An arginine near the C-terminus of SdhE, an FAD assembly factor from Pseudomonadota, stood out at this site: much of the starting nanobody's CDR3 was hydrogen-bonded to it. Keep in mind that every structure and binding outcome here was computed, and none was measured.

The target sequence: MHELDRVKREKLRWACRRGMLELDLFLVPFFENKYDSLPLAEQGNFEEMLHHTDPELLSWLMGHETPTVANIQTIVTKIREFRLQN

The starting nanobody: QVQLQESGGGLVQPGGSLRLSCAASGSIAGILIIGWYRQPPGKQREWVATILRSGTTFYADSVKGRFAISRDNAKNTVYLQMNDLKPEDTAVYYCNAQNFASNSWGQGTQVTVSS

Here is the predicted structure of the unmutated complex.
Amino acid sequence: MHELDRVKREKLRWACRRGMLELDLFLVPFFENKYDSLPLAEQGNFEEMLHHTDPELLSWLMGHETPTVANIQTIVTKIREFRLQN
Amino acid sequence: QVQLQESGGGLVQPGGSLRLSCAASGSIAGILIIGWYRQPPGKQREWVATILRSGTTFYADSVKGRFAISRDNAKNTVYLQMNDLKPEDTAVYYCNAQNFASNSWGQGTQVTVSS
């Protein structure tokens, strides 16, 4: 693994910890177990999703609301499906 | 892993009320997310309500103002109070409990709203 890629991945791992345990429940296991297997475009969608606020993320990941951006909606769906099956 | 069992379902007329219970085999005090889901006939399971460990609650738009989720940690039980029931609320209702180490589902209880 290239040193810069390792540093970028570790920064992303840190970004998954939001200071709210309910969000960490969805984000951390998905990152640790599924992120590396995603196509690069979907990895980018996950990174973009993390730039949204904690209330937005919580609403989406709990299934209370659906993201309006299709790329975000797709990755949110994958995270929710991963959590519900595990 | 906590085992969950729903009860309180049945046949009720439109406008009626039911209270569902979800009894856990162990402590629910530390469980981060507890929720109710339902599966209407011939449809996919859908989210109904959630209660967090903090006591914060969330509801699907279709049930807001009619349903209330609560938890009694001393009795290891979660409740769903359902008021002003409609035929569209007919479904098998499931409770779910999520923690970092587990994701537990009950076996479901049937709710039928019919004249």
């Amino acid at each position: 693994m290239h040193e810069l890629d390792r540093v970028k991945r570790e920064k992303l791992r840190w970004a998954c910890r939001r200071g709210m345990l309910e969000l960490d429940l969805f984000l951390v296991p998905f990152f640790e177990n599924k992120y590396d297997s995603l196509p690069l475009a979907e990895q980018g969608n996950f990174e973009e999703m993390l730039h949204h606020t904690d209330p937005e993320l919580l609403s989406w990941l709990m299934g209370h609301e659906t993201p309006t951006v299709a790329n975000i909606q797709t990755i949110v769906t994958k995270i929710r499906e991963f959590r519900l099956q595990n | 892993q906590v085992q969950l069992q729903e009860s309180g379902g049945g046949l009720v007329q439109p406008g009626g009320s039911l209270r569902l219970s979800c009894a856990a085999s162990g402590s629910i005090a530390g469980i981060l997310i507890i929720g109710w889901y339902r599966q209407p006939p011939g449809k996919q399971r859908e989210w109904v309500a959630t209660i967090l460990r903090s006591g914060t609650t969330f509801y699907a738009d279709s049930v807001k103002g009619r349903f209330a989720i609560s938890r009694d940690n001393a009795k290891n039980t979660v409740y769903l109070q359902m008021n002003d029931l409609k035929p569209e609320d007919t479904a098998v209702y499931y409770c779910n409990a999520q923690n970092f180490a587990s994701n537990s589902w009950g076996q479901g209880t049937q709710v039928t709203v019919s004249s």

Numbering runs sequentially along each chain, with no antibody scheme. The arginine was target R83. Elsewhere, the binder's CDR1 lay against target L21, E22, L25 and M62, and its CDR2 reached E22, M62 and H64. Each mutant was built on the best design so far, called the parent sequence.

In predicted binding, I33→L, F58→Y and Q98→L made the first mutant superior to the starting design, and it became the parent sequence. In CDR3, Q98 had hydrogen-bonded to target R83, whereas L98 packed against both R83 and L25, plausibly because leucine suits the nonpolar stem of an arginine. In CDR1, L33 kept target L25 and M62 but left E22, while the CDR2 ring at 58 moved from target H64 to L58. Framework Y37 and W47 picked up target L84 and M62, respectively, and binder S102 lost its backbone hydrogen bond to R83. The gain may have come from added hydrophobic contact, though no single change was isolated.

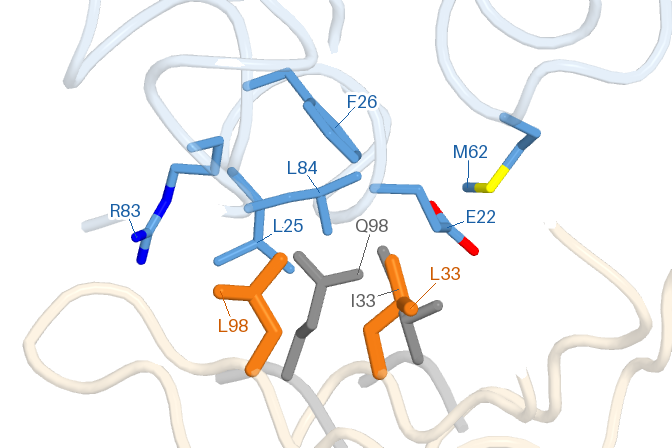
I33→L and Q98→L beside target L25, M62 and R83, with old side chains gray, new ones orange and target residues blue. These views use one predicted model apiece and draw its polar contacts as dashes; the description keeps to bonds found in a majority of the models.

The mutant carrying Y59→V, F100→W and N103→S was predicted to fall far short of the parent sequence. Binder Y59 had only grazed target H64, but F100 had rested on D24 and L25, and N103 had hydrogen-bonded to the backbone of the target's tail. No reliable pose emerged, so the contacts could not identify a cause.

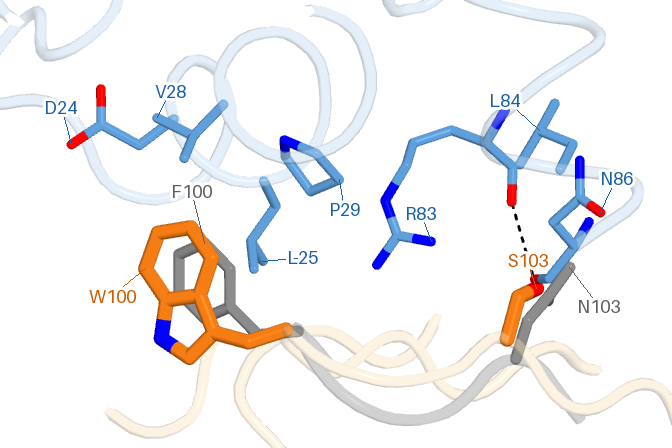
F100→W and N103→S near target D24, L25, R83 and N86.

Per the model, Y59→V, F100→W and A101→K left recognition of the target about the same, so the parent sequence stayed. W100 covered target D24 and L25 as phenylalanine had, adding a backbone hydrogen bond to R83. V59 made one to target H64, and K101 just brushed R83. These additions brought no clear benefit.

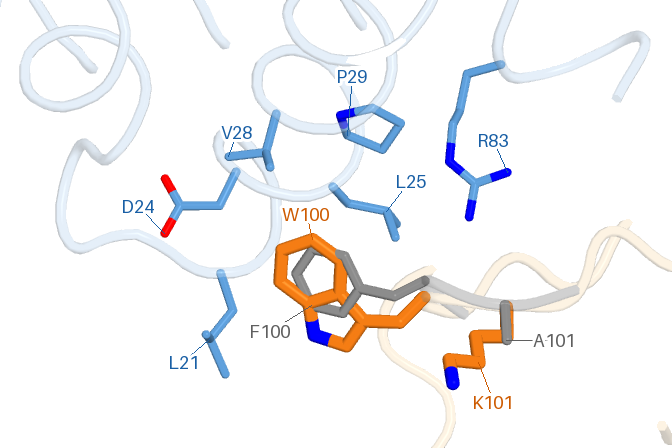
F100→W and A101→K near target D24, L25 and R83.

For L33→R, L52→E and Y59→F, the computed outcome was strongly negative for binding, with no convincing pose. The arginine replaced a leucine lying on target L25 and M62, and the glutamate replaced a CDR2 leucine lying on target E22. Burying one charge and setting another beside a like charge were both plausible penalties.

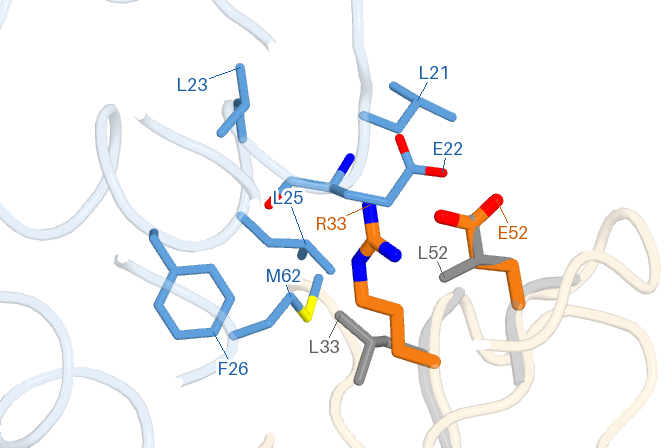
L33→R and L52→E laid onto the parent's pose, near target E22, L25 and M62.

R53→L, F100→W and N103→S made the binder far superior in predicted binding, and all three were carried forward. The larger W100 ring extended beyond target D24 and L25 to L21 and P29, with a backbone hydrogen bond to R83, and binder L98 gained target F26. S103 kept only the R83 backbone bond from asparagine's wider set, while position 53 lost its faint contact with target L21. Broader helix coverage probably helped, but the same CDR3 pair had fared badly alongside Y59→V, so context evidently mattered.

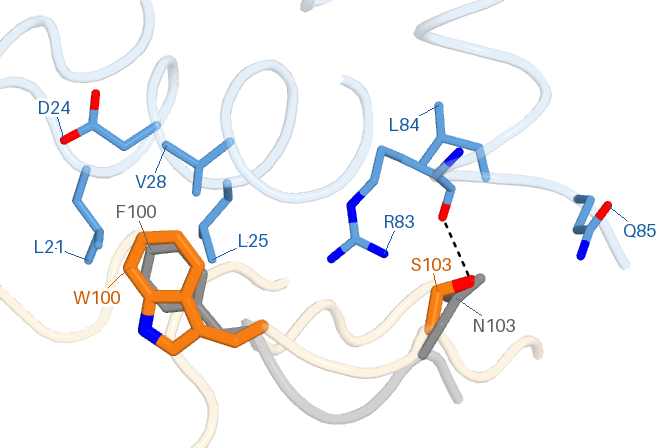
F100→W and N103→S near target L21, D24, L25 and R83.

With L52→F, N99→A and S102→A, the binder badly underperformed its new parent sequence in modelled binding and could not be placed reliably. L52 had lain against target E22, where a ring may have fitted poorly. N99 had made a backbone hydrogen bond to target R83, which S102 hardly touched, so the alanines may have acted through CDR3's shape.

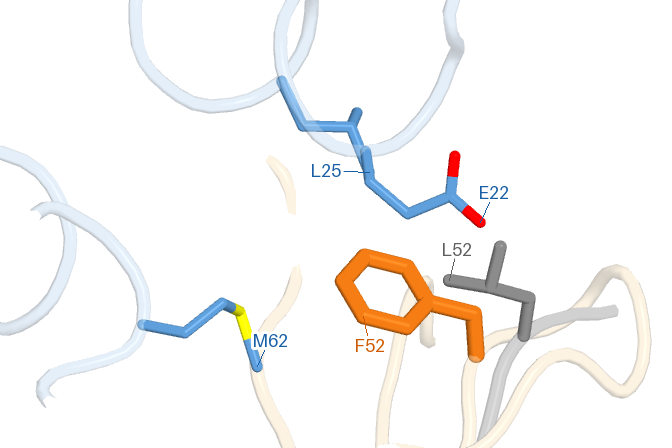
L52→F near target E22, L25 and M62.

According to the prediction, L33→M, L98→H and S103→R severely impaired recognition. L33 had contacted target E22 and L25, L98 had nestled among L25, F26 and R83, and S103 had bonded to the R83 backbone. A polar ring in that greasy spot, or a positive charge near R83, could have been costly, but there was no dependable pose to check.

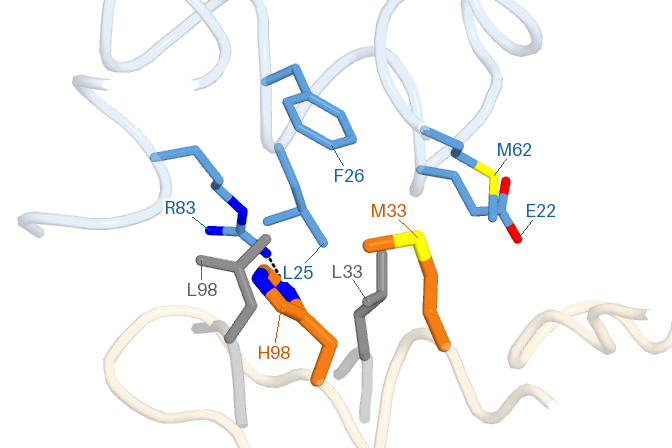
L33→M and L98→H near target L25, F26 and R83.

The computed result for T50→D, S102→T and S103→A was heavily negative, and the pose was uncertain. Aspartate put a charge where CDR2's T50 had met target M62, and alanine removed the hydroxyl at a position that had bonded to the target R83 backbone. Either might have contributed.

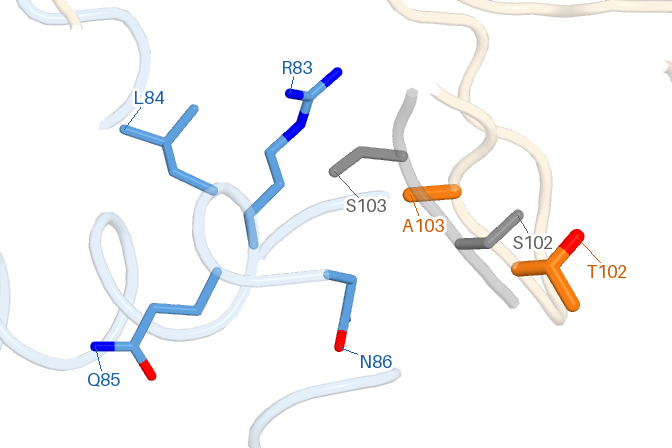
S102→T and S103→A near target R83, L84, Q85 and N86.

In expected binding, I34→L, W100→F and S103→N made the mutant far inferior to the parent sequence. Position 34 made no steady target contact either way. F100 held target D24 and L25 but gave up L21 and P29, and binder Y58 lost the hydrogen bond and packing it had by then formed with target E22. N103 regained bonds along the target's tail, which apparently did not compensate.

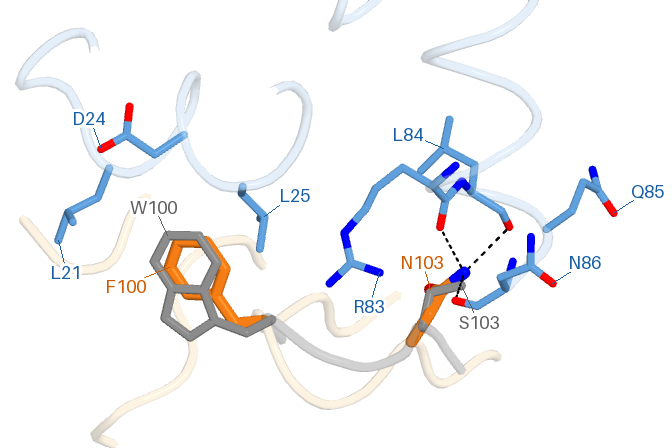
W100→F and S103→N near target L21, L25, R83 and N86.

The binder carrying L33→I, L52→Y and Y58→I trailed the parent sequence by a wide margin in predicted binding, without a trustworthy pose. All three original residues had touched target E22, and Y58 had also reached target L58 and M62. Isoleucine could supply neither tyrosine's ring nor its hydroxyl, which may have been part of the trouble.

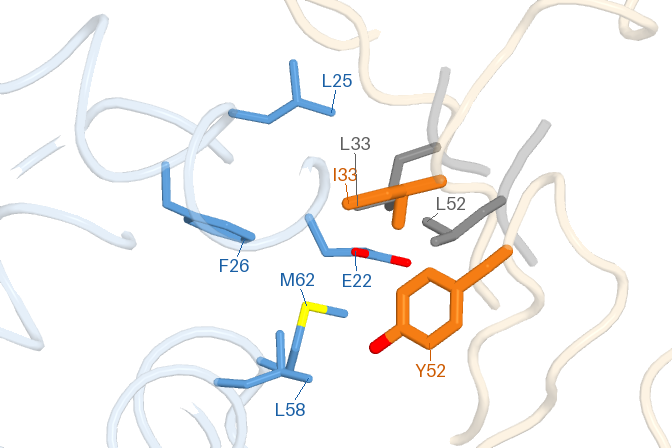
L33→I and L52→Y near target E22, L25 and M62.

Per the model, A29→S, G30→S and Y59→V enhanced recognition, and this mutant became the parent sequence. The contacts did not explain why. Neither CDR1 position steadily touched the target before or after, and V59 skimmed target H64 just as tyrosine had. An indirect effect on loop shape was possible.

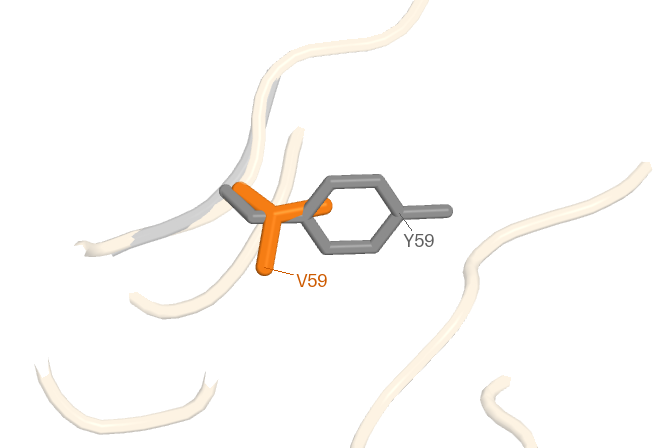
Y59→V, with no target residue close enough to be drawn.

Computed against that parent sequence, L98→M, W100→M and S103→N came out sharply negative for binding. M98 kept target R83 but lost L25 and F26. M100 lost target L21, P29 and the backbone bond to R83, and N103 bonded to the backbone of Q85 instead of R83. Being hydrophobic was seemingly not enough, as the flexible methionines covered less of the helix.

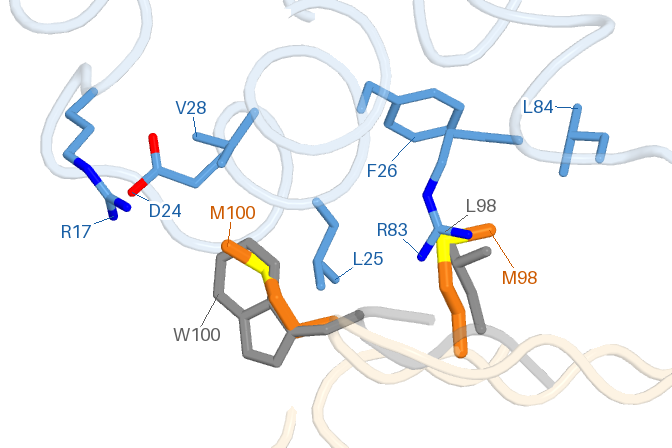
L98→M and W100→M near target D24, L25, F26 and R83.

L52→F, Y58→R and N96→V left the binder much inferior in predicted affinity, with no settled pose. L52 and Y58 had both contacted target E22, while N96 had only grazed target L84. Arginine could in principle pair with E22, but it may have been a poor substitute for a ring that also leaned on target L58.

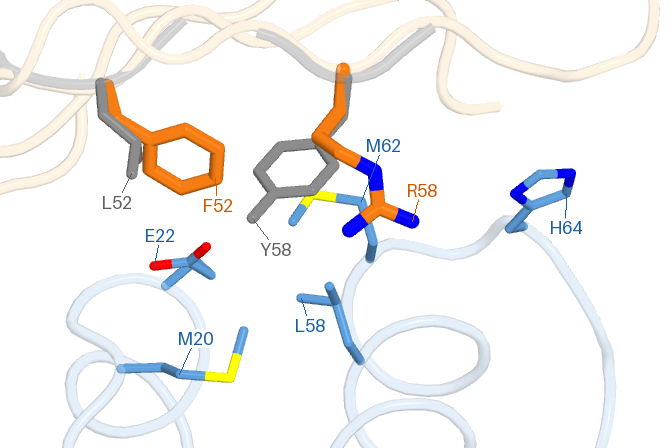
L52→F and Y58→R laid onto the parent's pose, near target E22, L58 and M62.

A mutant with L33→V, Y58→R and N99→L also greatly underperformed in modelled binding and found no clear placement. Besides giving up tyrosine's hydrogen bond to target E22, it shortened the side chain lying on E22 and L25 and replaced an asparagine bonded to R83. Suspicion fell on the repeated arginine, although it was never tested alone.

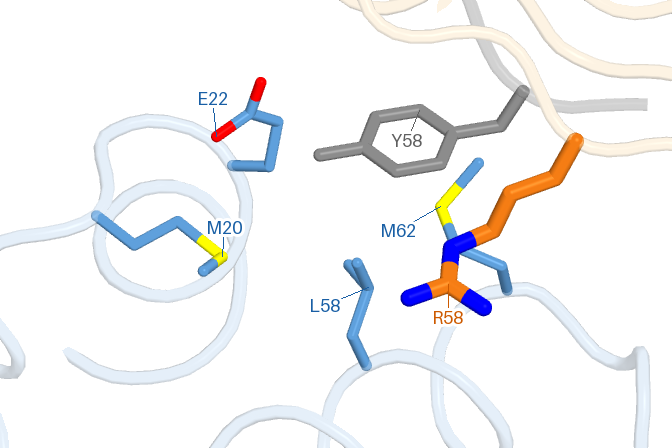
Y58→R near target M20, E22, L58 and M62.

The model suggested that L52→I, N99→D and S102→D greatly impaired recognition. Acids near target R83 might look attractive, but N99 had engaged it through a backbone bond and S102 only marginally. The aspartates may have disturbed CDR3, or isoleucine may have fitted worse against target E22. No credible pose was available to decide.

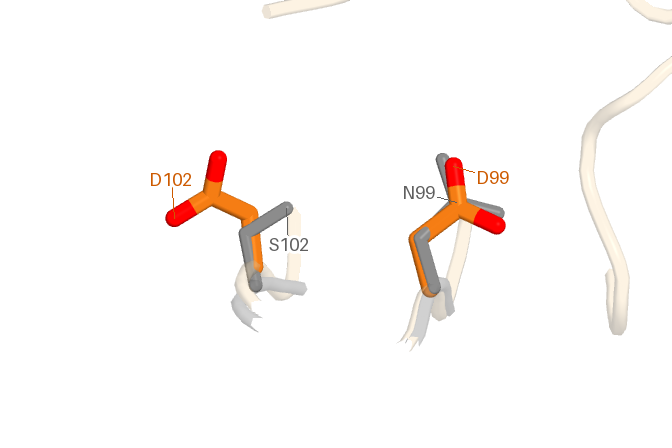
N99→D and S102→D, with no target residue near enough to be drawn.

For L33→R, N99→W and A101→D, the computed effect on binding was strongly negative, and the pose was again unresolved. As before, arginine replaced a leucine that had rested on target L25, a likely mismatch. Extra bulk at 99 and charge at 101 may also have upset the loop beside target R83.

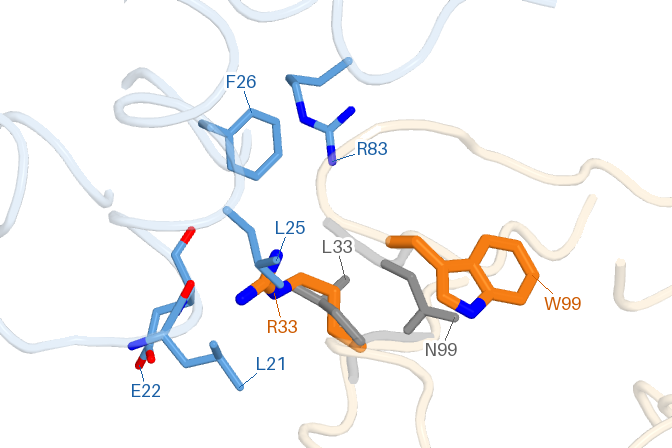
L33→R and N99→W laid onto the parent's pose, near target E22, L25 and R83.

In predicted binding, W100→M, A101→R and S103→N made the mutant far weaker than the parent sequence. M100 retained most of tryptophan's partners but lost target L21, and binder Y58 stopped packing against target E22. R101, like alanine, scarcely met target R83, while N103 added contacts with L84 and N86. Once more, extra contact with the tail did not appear to offset a smaller residue at 100.

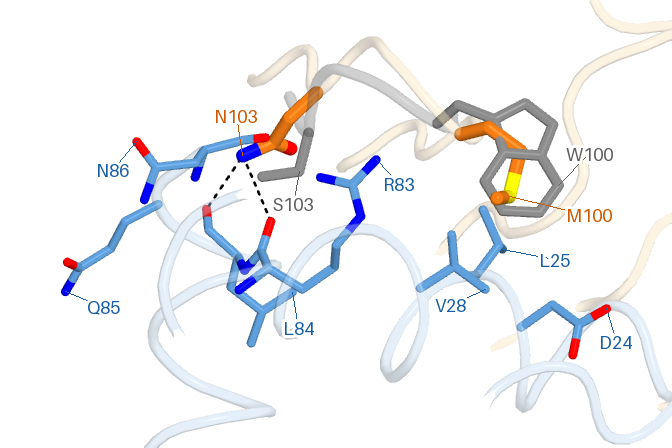
W100→M and S103→N near target D24, L25, R83 and L84.

The mutant carrying L52→F, Y58→F and L98→E was predicted to bind far worse than the parent sequence, and it adopted a different pose. Both phenylalanines sat away from target E22, on a surface around V7 and E10, and E98 formed a salt bridge with target K11. Glutamate probably suited the old niche by target L25 and F26 poorly, despite R83 being nearby.

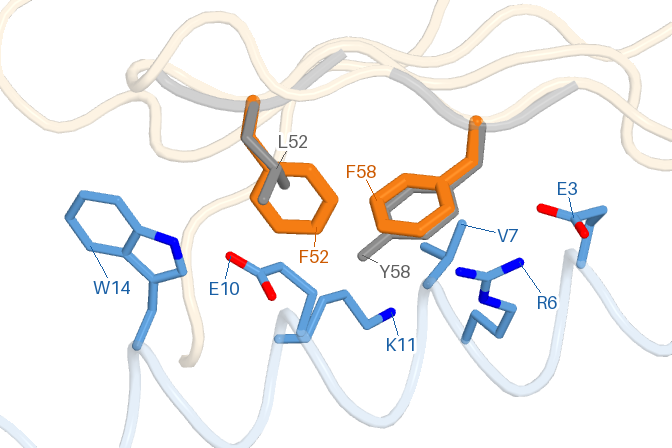
L52→F and Y58→F with the old binder laid onto the new pose, near target V7, E10, K11 and W14.

The best design overall therefore combined A29→S, G30→S, I33→L, R53→L, F58→Y, Y59→V, Q98→L, F100→W and N103→S. It was predicted to bind far better than the starting nanobody, with moderate confidence in the interface.

Its sequence: QVQLQESGGGLVQPGGSLRLSCAASGSISSILLIGWYRQPPGKQREWVATILLSGTTYVADSVKGRFAISRDNAKNTVYLQMNDLKPEDTAVYYCNALNWASSSWGQGTQVTVSS

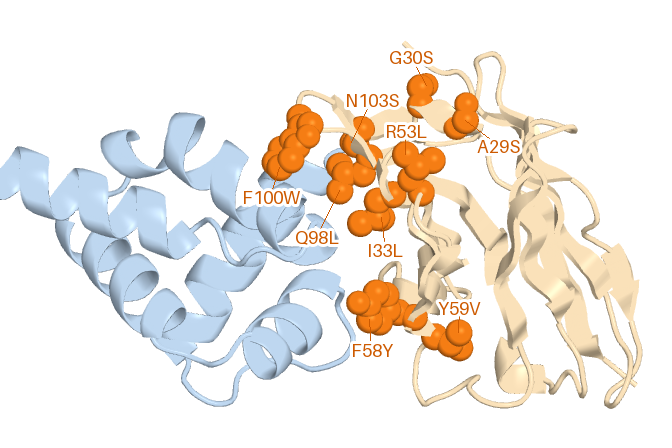
The whole final complex, with the target pale blue, the binder pale orange and side chains that differ from the start as orange spheres.

For this target, the predictions favored well-fitted hydrophobic cover over the helix from L21 to P29: tryptophan at binder position 100, leucine at 98 against target L25, F26 and R83, and leucines at 32, 33 and 52. Polar contacts came from binder Y58 to target E22 and from N99, W100 and a small S103 to R83. Binder W47 and T50 covered target M62, while framework Y37 and W105 met target L84.

Since the changes always came in groups, these preferences were inferred. With that caveat, the predictions argued against charges at binder positions 33, 50, 52, 58 and 98, against replacing L52, Y58 or N99, and against trading W100 and S103 for a smaller hydrophobe and an asparagine, even when that added hydrogen bonds to the target's tail.